Varying a nanobody against a phage gp6-like connector protein

The target was a phage gp6-like head-tail connector protein from Aeromonadaceae, possibly a single domain of it, and the binder was a nanobody (VHH).

Target sequence: MLLITVAEAKAQCRIEPDEVDEDALLTGLIEAAISHIQSDINKPLVAVGEEGQVLTPALKLAALLLIGHWYTNREAVVTGTIATTLPLAYESLIHPYREIVVG

Starting design: EVQLVESGGGVVQPGGSLRLSCAASGSIDEFLDAYWYRQAAGIERELIATILASGDTYYVDSVKGRFTISRDNSENTMYLQMNSLRAEDTGLYYCAARIKRGGGASDYWGQGTLVTVSS

Predicted structure:
Amino acid sequence: MLLITVAEAKAQCRIEPDEVDEDALLTGLIEAAISHIQSDINKPLVAVGEEGQVLTPALKLAALLLIGHWYTNREAVVTGTIATTLPLAYESLIHPYREIVVG
Amino acid sequence: EVQLVESGGGVVQPGGSLRLSCAASGSIDEFLDAYWYRQAAGIERELIATILASGDTYYVDSVKGRFTISRDNSENTMYLQMNSLRAEDTGLYYCAARIKRGGGASDYWGQGTLVTVSS
Repeated sequence: MLLITVAEAKAQCRIEPDEVDEDALLTGLIEAAISHIQSDINKPLVAVGEEGQVLTPALKLAALLLIGHWYTNREAVVTGTIATTLPLAYESLIHPYREIVVG
Repeated sequence: EVQLVESGGGVVQPGGSLRLSCAASGSIDEFLDAYWYRQAAGIERELIATILASGDTYYVDSVKGRFTISRDNSENTMYLQMNSLRAEDTGLYYCAARIKRGGGASDYWGQGTLVTVSS
């Protein structure tokens, strides 16, 4: 079961729903975004009703931010512009889900 | 140079409403993702509302149902409609956005506008 659909990724990337030329790229970006967040929070992301970290609205937004950021800025590489930083809101959305136990 | 400028802050009684605006100064293609942050005295700045390029929105529980984020790319402006204001909503409100300009997209911050909810 996909946690984020290609259609949702297209909406975030401003790609027409019936344009399929980039479906493989988008699928790869979805997988990369999920993997990145899982590593960042050190928990598996799961659908509602499964064991693990549920993909809450905040985490879904964080994933969509990564997808859109990487998509948009990969196109900018041809112009000599490369974005190497994560979107500002990513940290804000992810922070509550990091299990940092302090004494 | 692109700068975000907030407006609409001020003093309001509990239960009142305010509409904050955030306008881009300069030429941009569009807002892609837009955010409002809030900072109360002695507390770290927190993200309270988000609207993505897709149009999807997110709100923290403390403002859900009372605040509405929106974006108008024809005016290069985003908004926060704040209803049913409470004393704990007092703070400095910042807009931030991921903005498309030329061949790429970057994040920008506003300077903040003060909202005081006082009985």

Nothing here was measured: the structures were computed, and each effect on binding reflects how a structure prediction model judged the interface. Residues are numbered sequentially along each chain, without an antibody scheme.

The starting design sat on a mostly helical surface. Its CDR2 lay against the target's Q12 and a patch of leucines, L61, L64, L65 and L93, while CDR1 reached the target's Q12, R14, L65 and A89. CDR3 made hydrogen bonds to the target's N73 and L88, and framework residues Y37, L47 and W109 met the target's stretch from L88 to L93. Each design below was made from the best one so far, the incumbent, and compared with it.

1. The first design changed E to Q at position 30 and D to A at position 33, both in CDR1. E30 had formed a salt bridge with the target's R14, while D33 had hydrogen-bonded to its Q12 and rested on its L65. The pair was predicted to diminish binding and was dropped. Q30 still lay against R14 without pairing charges, and A33 only grazed L65. Losing both polar interactions probably outweighed the contacts gained elsewhere, though the cost of each was not separated.

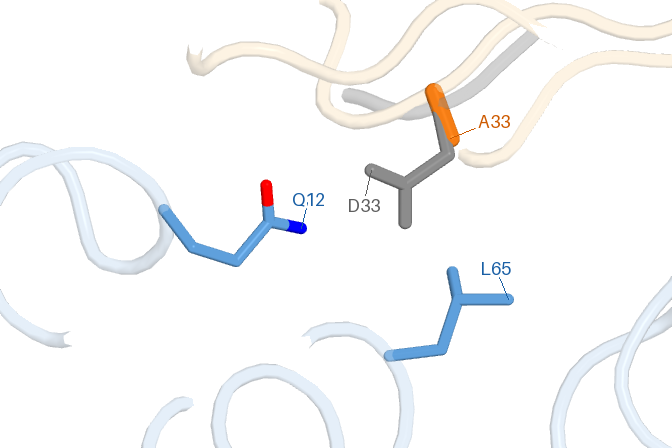
D to A at position 33 beside the target's Q12 and L65, with the old side chain gray, the new one orange and target residues blue. In every panel, a dashed line is a polar contact in that particular model; some don't hold up in repeat predictions, and the text doesn't count them.

2. Next came Y to E at position 58, where the CDR2 tyrosine had covered the target's P57, A58, L61 and L93. Predicted binding was about unchanged, and the starting design stayed. E58 touched only L61, so the contacts do not explain why giving up the ring cost so little.

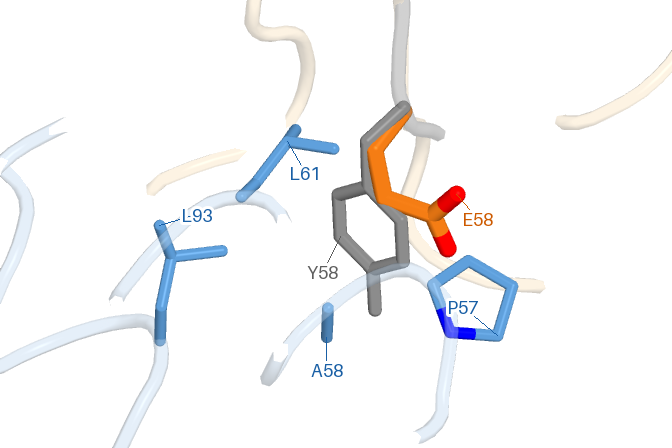
Y to E at position 58, with the target's P57, A58, L61 and L93.

3. This design substituted A to V at position 53 in CDR2. The alanine had sat against the target's Q12, with a backbone hydrogen bond between them. By the model, the variant was about as likely to bind as the incumbent, and it was not kept. V53 preserved both interactions and reached the target's R14, while the binder's Y35 came off the target's L65. The gain and loss may have cancelled.

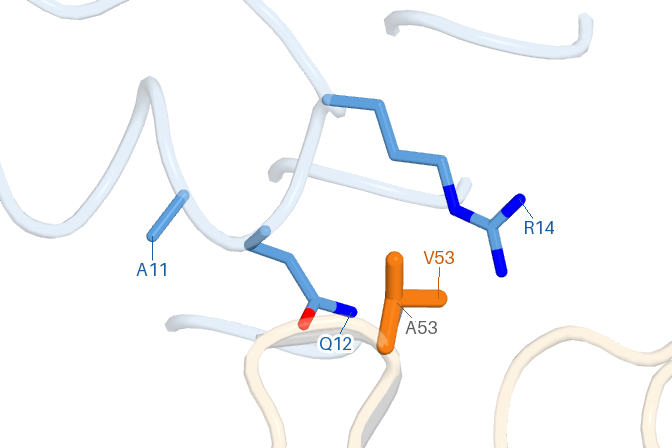
A to V at position 53, near the target's A11, Q12 and R14.

4. Also in CDR2, L to D at position 52 replaced a side chain nestled among the target's Q12, L61, L64 and L65. The substitution was predicted to diminish binding and was set aside. The model could not place this variant reliably. A likely reason is that aspartate brought a charge among leucines, where it would lose water without finding a partner.

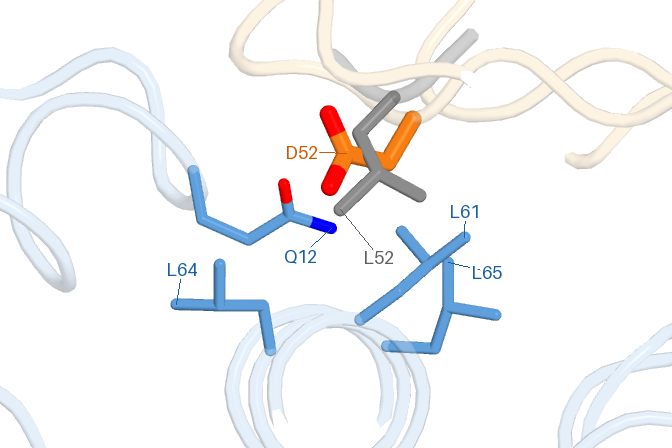
L to D at position 52, among the target's Q12, L61, L64 and L65.

5. The tyrosine lying across the target's P57, A58, L61 and L93 was changed again, Y to W at position 58. This was predicted to boost binding, and the design became the incumbent. W58 contacted A58, L61 and L93, none of them a new partner. Its broader ring may have fitted this nonpolar surface better, although the neutral result with glutamate suggests that a ring here was optional.

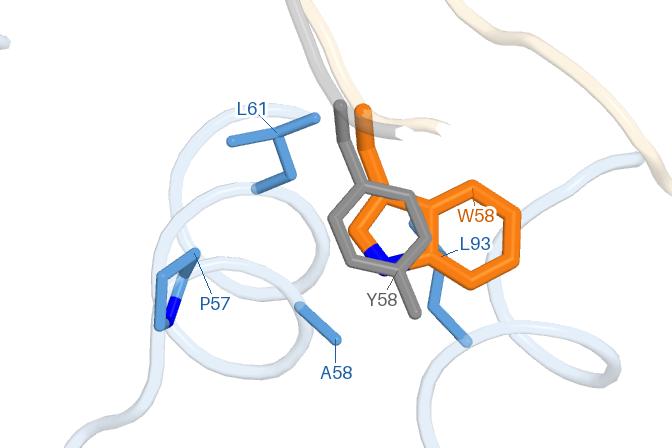
Y to W at position 58, with the target's P57, A58, L61 and L93.

6. With W58 in place, this design paired F to G at position 31 in CDR1 with A to L at position 105 in CDR3. F31 had only brushed the target's R14, and A105 had made a backbone hydrogen bond to its N73. The model found the variant less likely to bind, so neither substitution was kept. G31 gained a backbone hydrogen bond to R14 and L105 leaned on the target's T72, but the bond to N73 disappeared, as did the one between the binder's A53 and the target's Q12. Those losses, or a loop loosened by glycine, could have been responsible.

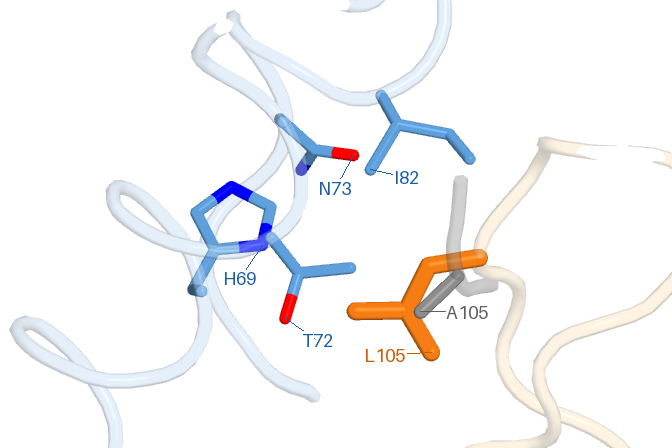
A to L at position 105, with the target's H69, T72, N73 and I82.

7. Two CDR1 substitutions came together, D to V at position 33 and Y to W at position 35. D33 had hydrogen-bonded to the target's Q12, Y35 had touched its A89, and both had lain against its L65. The pair was predicted to diminish binding sharply, and the incumbent stood. No dependable binding geometry emerged. Valine's side chain cannot hydrogen-bond and tryptophan may have been too bulky, but either could have dominated.

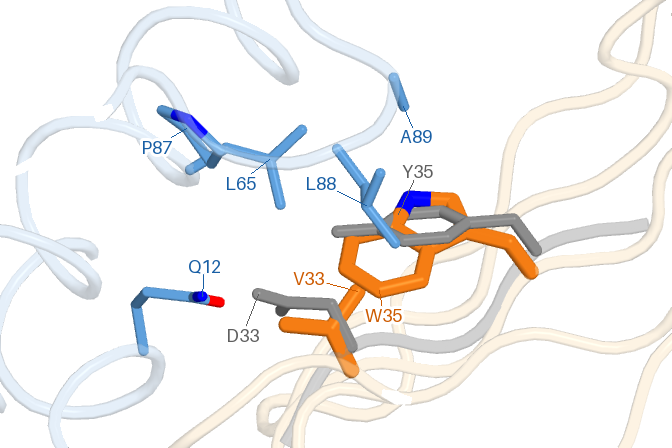
D to V at position 33 and Y to W at position 35, with the target's Q12, L65, L88 and A89.

8. This design combined D to N at position 33 with T to N at position 50. D33 had engaged the target's Q12 and L65, while T50 in CDR2 had rested on its L61. By the model, the variant was far less likely to bind, and it was discarded. Its placement was too uncertain to read contacts from. Removing the charge at 33 may have hurt, as may putting a polar amide against a leucine at 50.

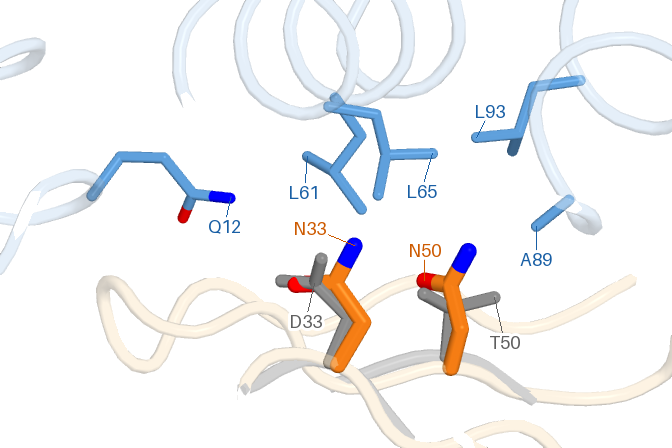
D to N at position 33 and T to N at position 50, laid onto the incumbent's pose near the target's Q12, L61 and L65.

9. In CDR3, R to F at position 98 accompanied G to H at position 104. R98 had only skimmed the target's Q12, G68, H69 and T72, and G104 had been similarly marginal at its T72 and N73. The pair was predicted to boost binding, and both were carried forward. F98 settled against H69 and T72, whereas H104 hardly reached N73. The binder's F31, L32 and A53 also picked up contacts with the target's R14. A flat ring replacing a loosely engaged charge seems the likelier cause, though this design did not isolate it.

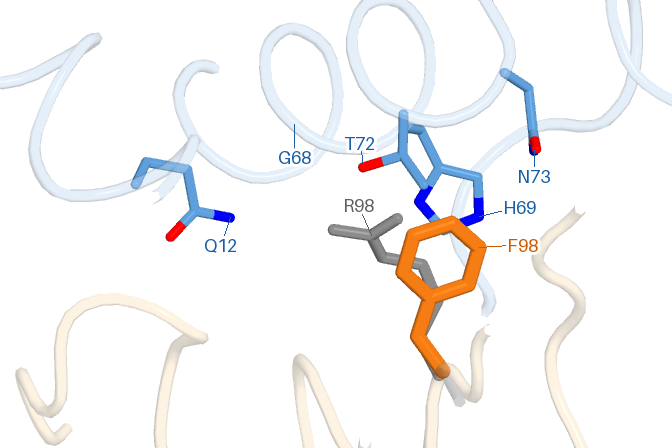
R to F at position 98, with the target's Q12, G68, H69, T72 and N73.

10. Serine went into two sites, as D to S at position 33 and F to S at position 98. D33 had contacted the target's Q12 and L65, and F98 its H69 and T72. The design was less likely to bind, by the model, and was not retained. S33 kept a hydrogen bond to Q12 but left L65, and S98 made no lasting contact with the target. The small side chains probably left too much surface uncovered, and some contacts with the target's R14 went too.

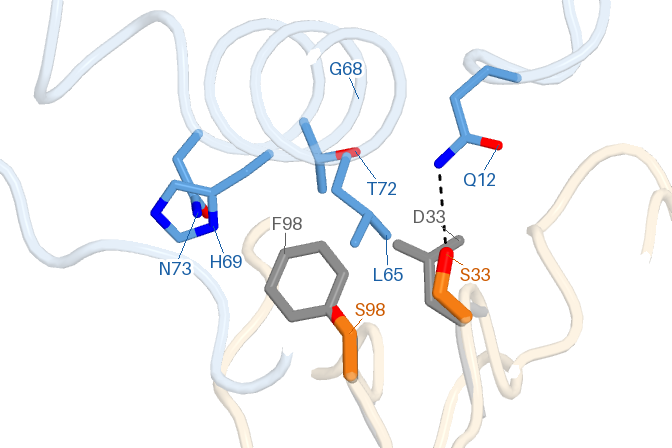
D to S at position 33 and F to S at position 98, with the target's Q12, L65, H69 and T72.

11. The substitution D to E at position 107 lengthened a CDR3 side chain by one carbon. In the incumbent, D107 had hydrogen-bonded to the target's H69 and the backbone of its L88, while also lying against that leucine. The change was predicted to diminish binding, so aspartate stayed. E107 held only the backbone bond, and the binder's F98 lost the target's T72, although framework Y37 gained hydrogen bonds. With the charge unchanged, the extra reach was the probable problem.

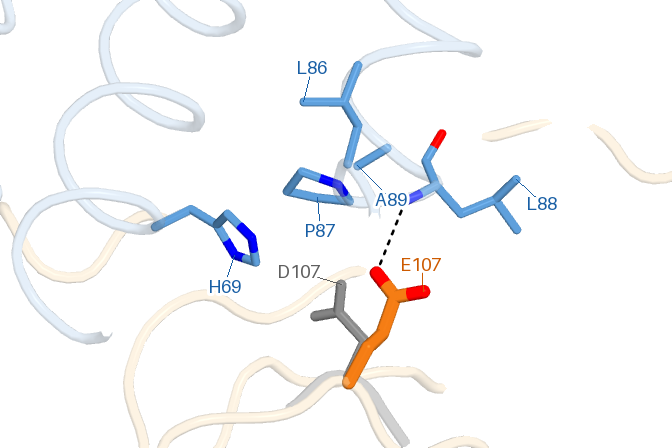
D to E at position 107, with the target's H69 and L86 through A89.

12. This design joined W to I at position 58 with D to W at position 107. W58 had covered the target's A58, L61 and L93, and D107 had linked its H69 and L88. The model judged binding far less likely, leaving the incumbent in place. It gave no trustworthy pose. A large ring could hardly reproduce aspartate's hydrogen bonds, and isoleucine may have surrendered the benefit of W58, but their shares remained unknown.

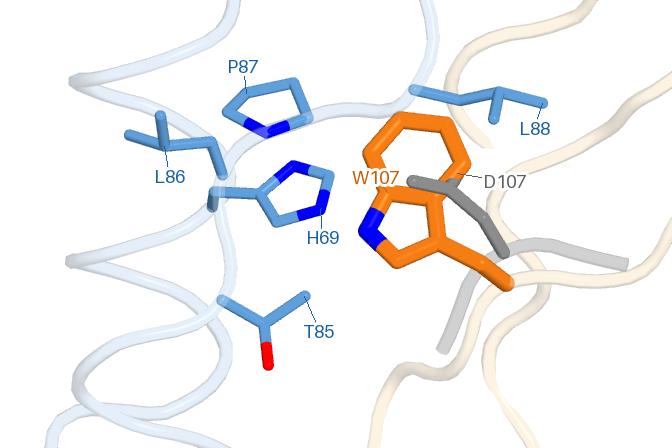
D to W at position 107, laid onto the incumbent's pose near the target's H69 and T85 through L88.

13. A single substitution, D to E at position 33, extended the acid that had bonded to the target's Q12 and touched its L65. It was predicted to diminish binding and was dropped. E33 kept both contacts and even added a hydrogen bond to the target's H69. However, the binder's F31 and L32 lost their hold on the target's R14, and its L52 left Q12. The longer side chain may have nudged its neighbours out of place, a reminder that an added bond need not improve the whole interface.

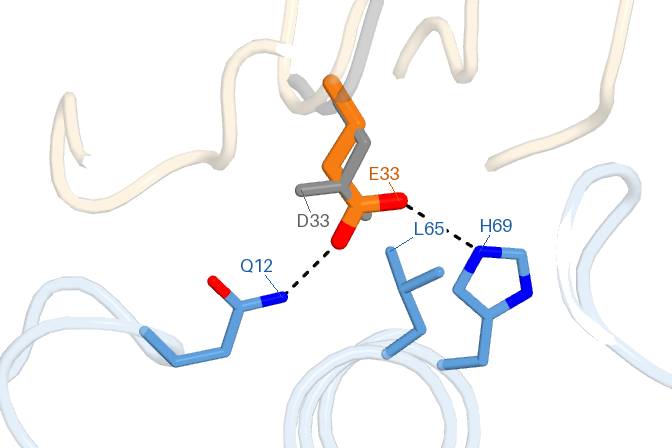
D to E at position 33, with the target's Q12, L65 and H69.

14. Here A to P at position 53 in CDR2 came with K to Y at position 100 in CDR3. A53 had touched the target's Q12 and made backbone hydrogen bonds to it and to R14, while K100 had lain on the target's T72. By the model, this design was more likely to bind, and it became the incumbent. P53 fitted against Q12 and R14 without those bonds, and Y100 stayed on T72. Contacts were also lost elsewhere, so they offer no clear explanation. Proline may have stiffened its loop, or tyrosine may have covered T72 better.

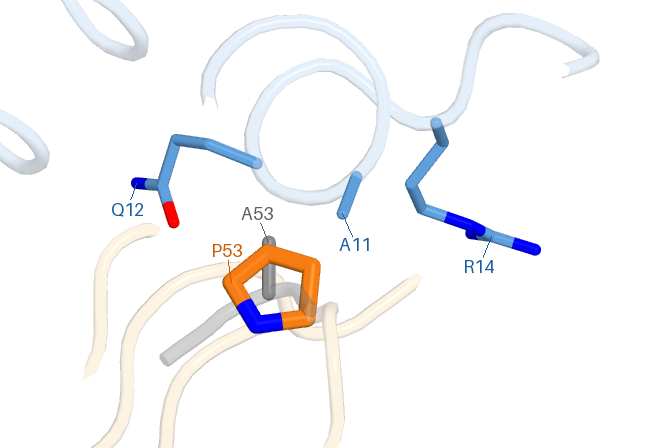
A to P at position 53, near the target's A11, Q12 and R14.

15. The substitution F to M at position 98 exchanged the ring lying on the target's H69 and T72 for a flexible nonpolar chain. It was predicted to diminish binding greatly, and phenylalanine was retained. M98 touched H69 and the target's P87 instead of T72, and the binder's Y35 lost the target's L88. Hydrophobicity alone was apparently not enough at this site, which points to the ring's shape.

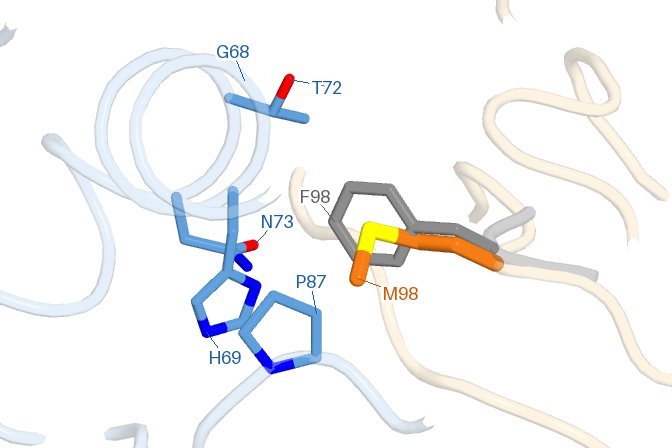
F to M at position 98, with the target's G68, H69, T72, N73 and P87.

16. This design changed D to V at position 107, where aspartate had rested against the target's L88 and hydrogen-bonded to its backbone. The variant was much less likely to bind, by the model, and the incumbent stood. No reliable pose was found. Valine's side chain cannot accept a hydrogen bond, so it probably left that backbone without a partner.

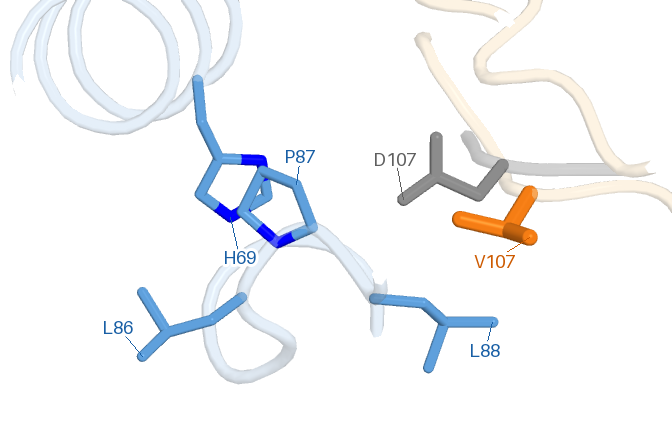
D to V at position 107, with the target's H69, L86, P87 and L88.

The best design overall was number 14. It differed from the start by P53, W58, F98, Y100 and H104, and the model found it far more likely to bind, with a confidently predicted interface.

Final design: EVQLVESGGGVVQPGGSLRLSCAASGSIDEFLDAYWYRQAAGIERELIATILPSGDTWYVDSVKGRFTISRDNSENTMYLQMNSLRAEDTGLYYCAAFIYRGGHASDYWGQGTLVTVSS

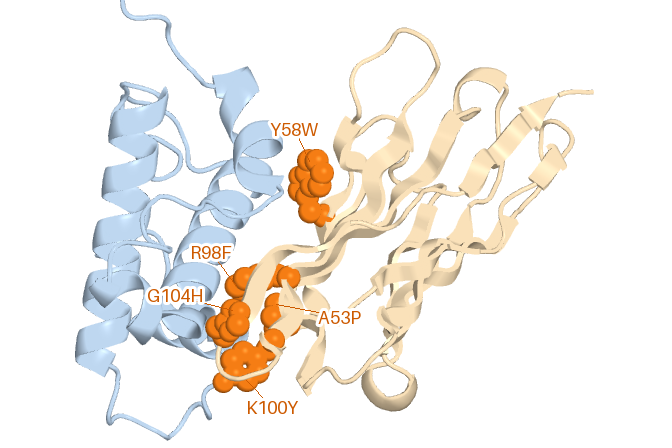
The whole final complex, with the target pale blue, the binder pale orange and side chains that differ from the start as orange spheres.

Against this target, the predictions favored nonpolar cover for the leucine patch, with leucine at binder position 52 and tryptophan at the more tolerant position 58. They also favored phenylalanine at binder position 98, against the target's H69 and T72. The binder's P53 and Y100 were supported only as a pair, and H104 was never tested alone.

The predictions also favored two short acids on the binder: D33 facing the target's Q12, and D107 facing the backbone of its L88. Even glutamate fared worse at both. The binder's E30, Y35, T50 and A105 contacted the target too, but were changed only alongside other residues, so their individual needs stayed uncertain. By the model, the things to avoid were an acid at 52, a longer or nonpolar side chain at 107, a longer acid at 33, and giving up the ring at 98.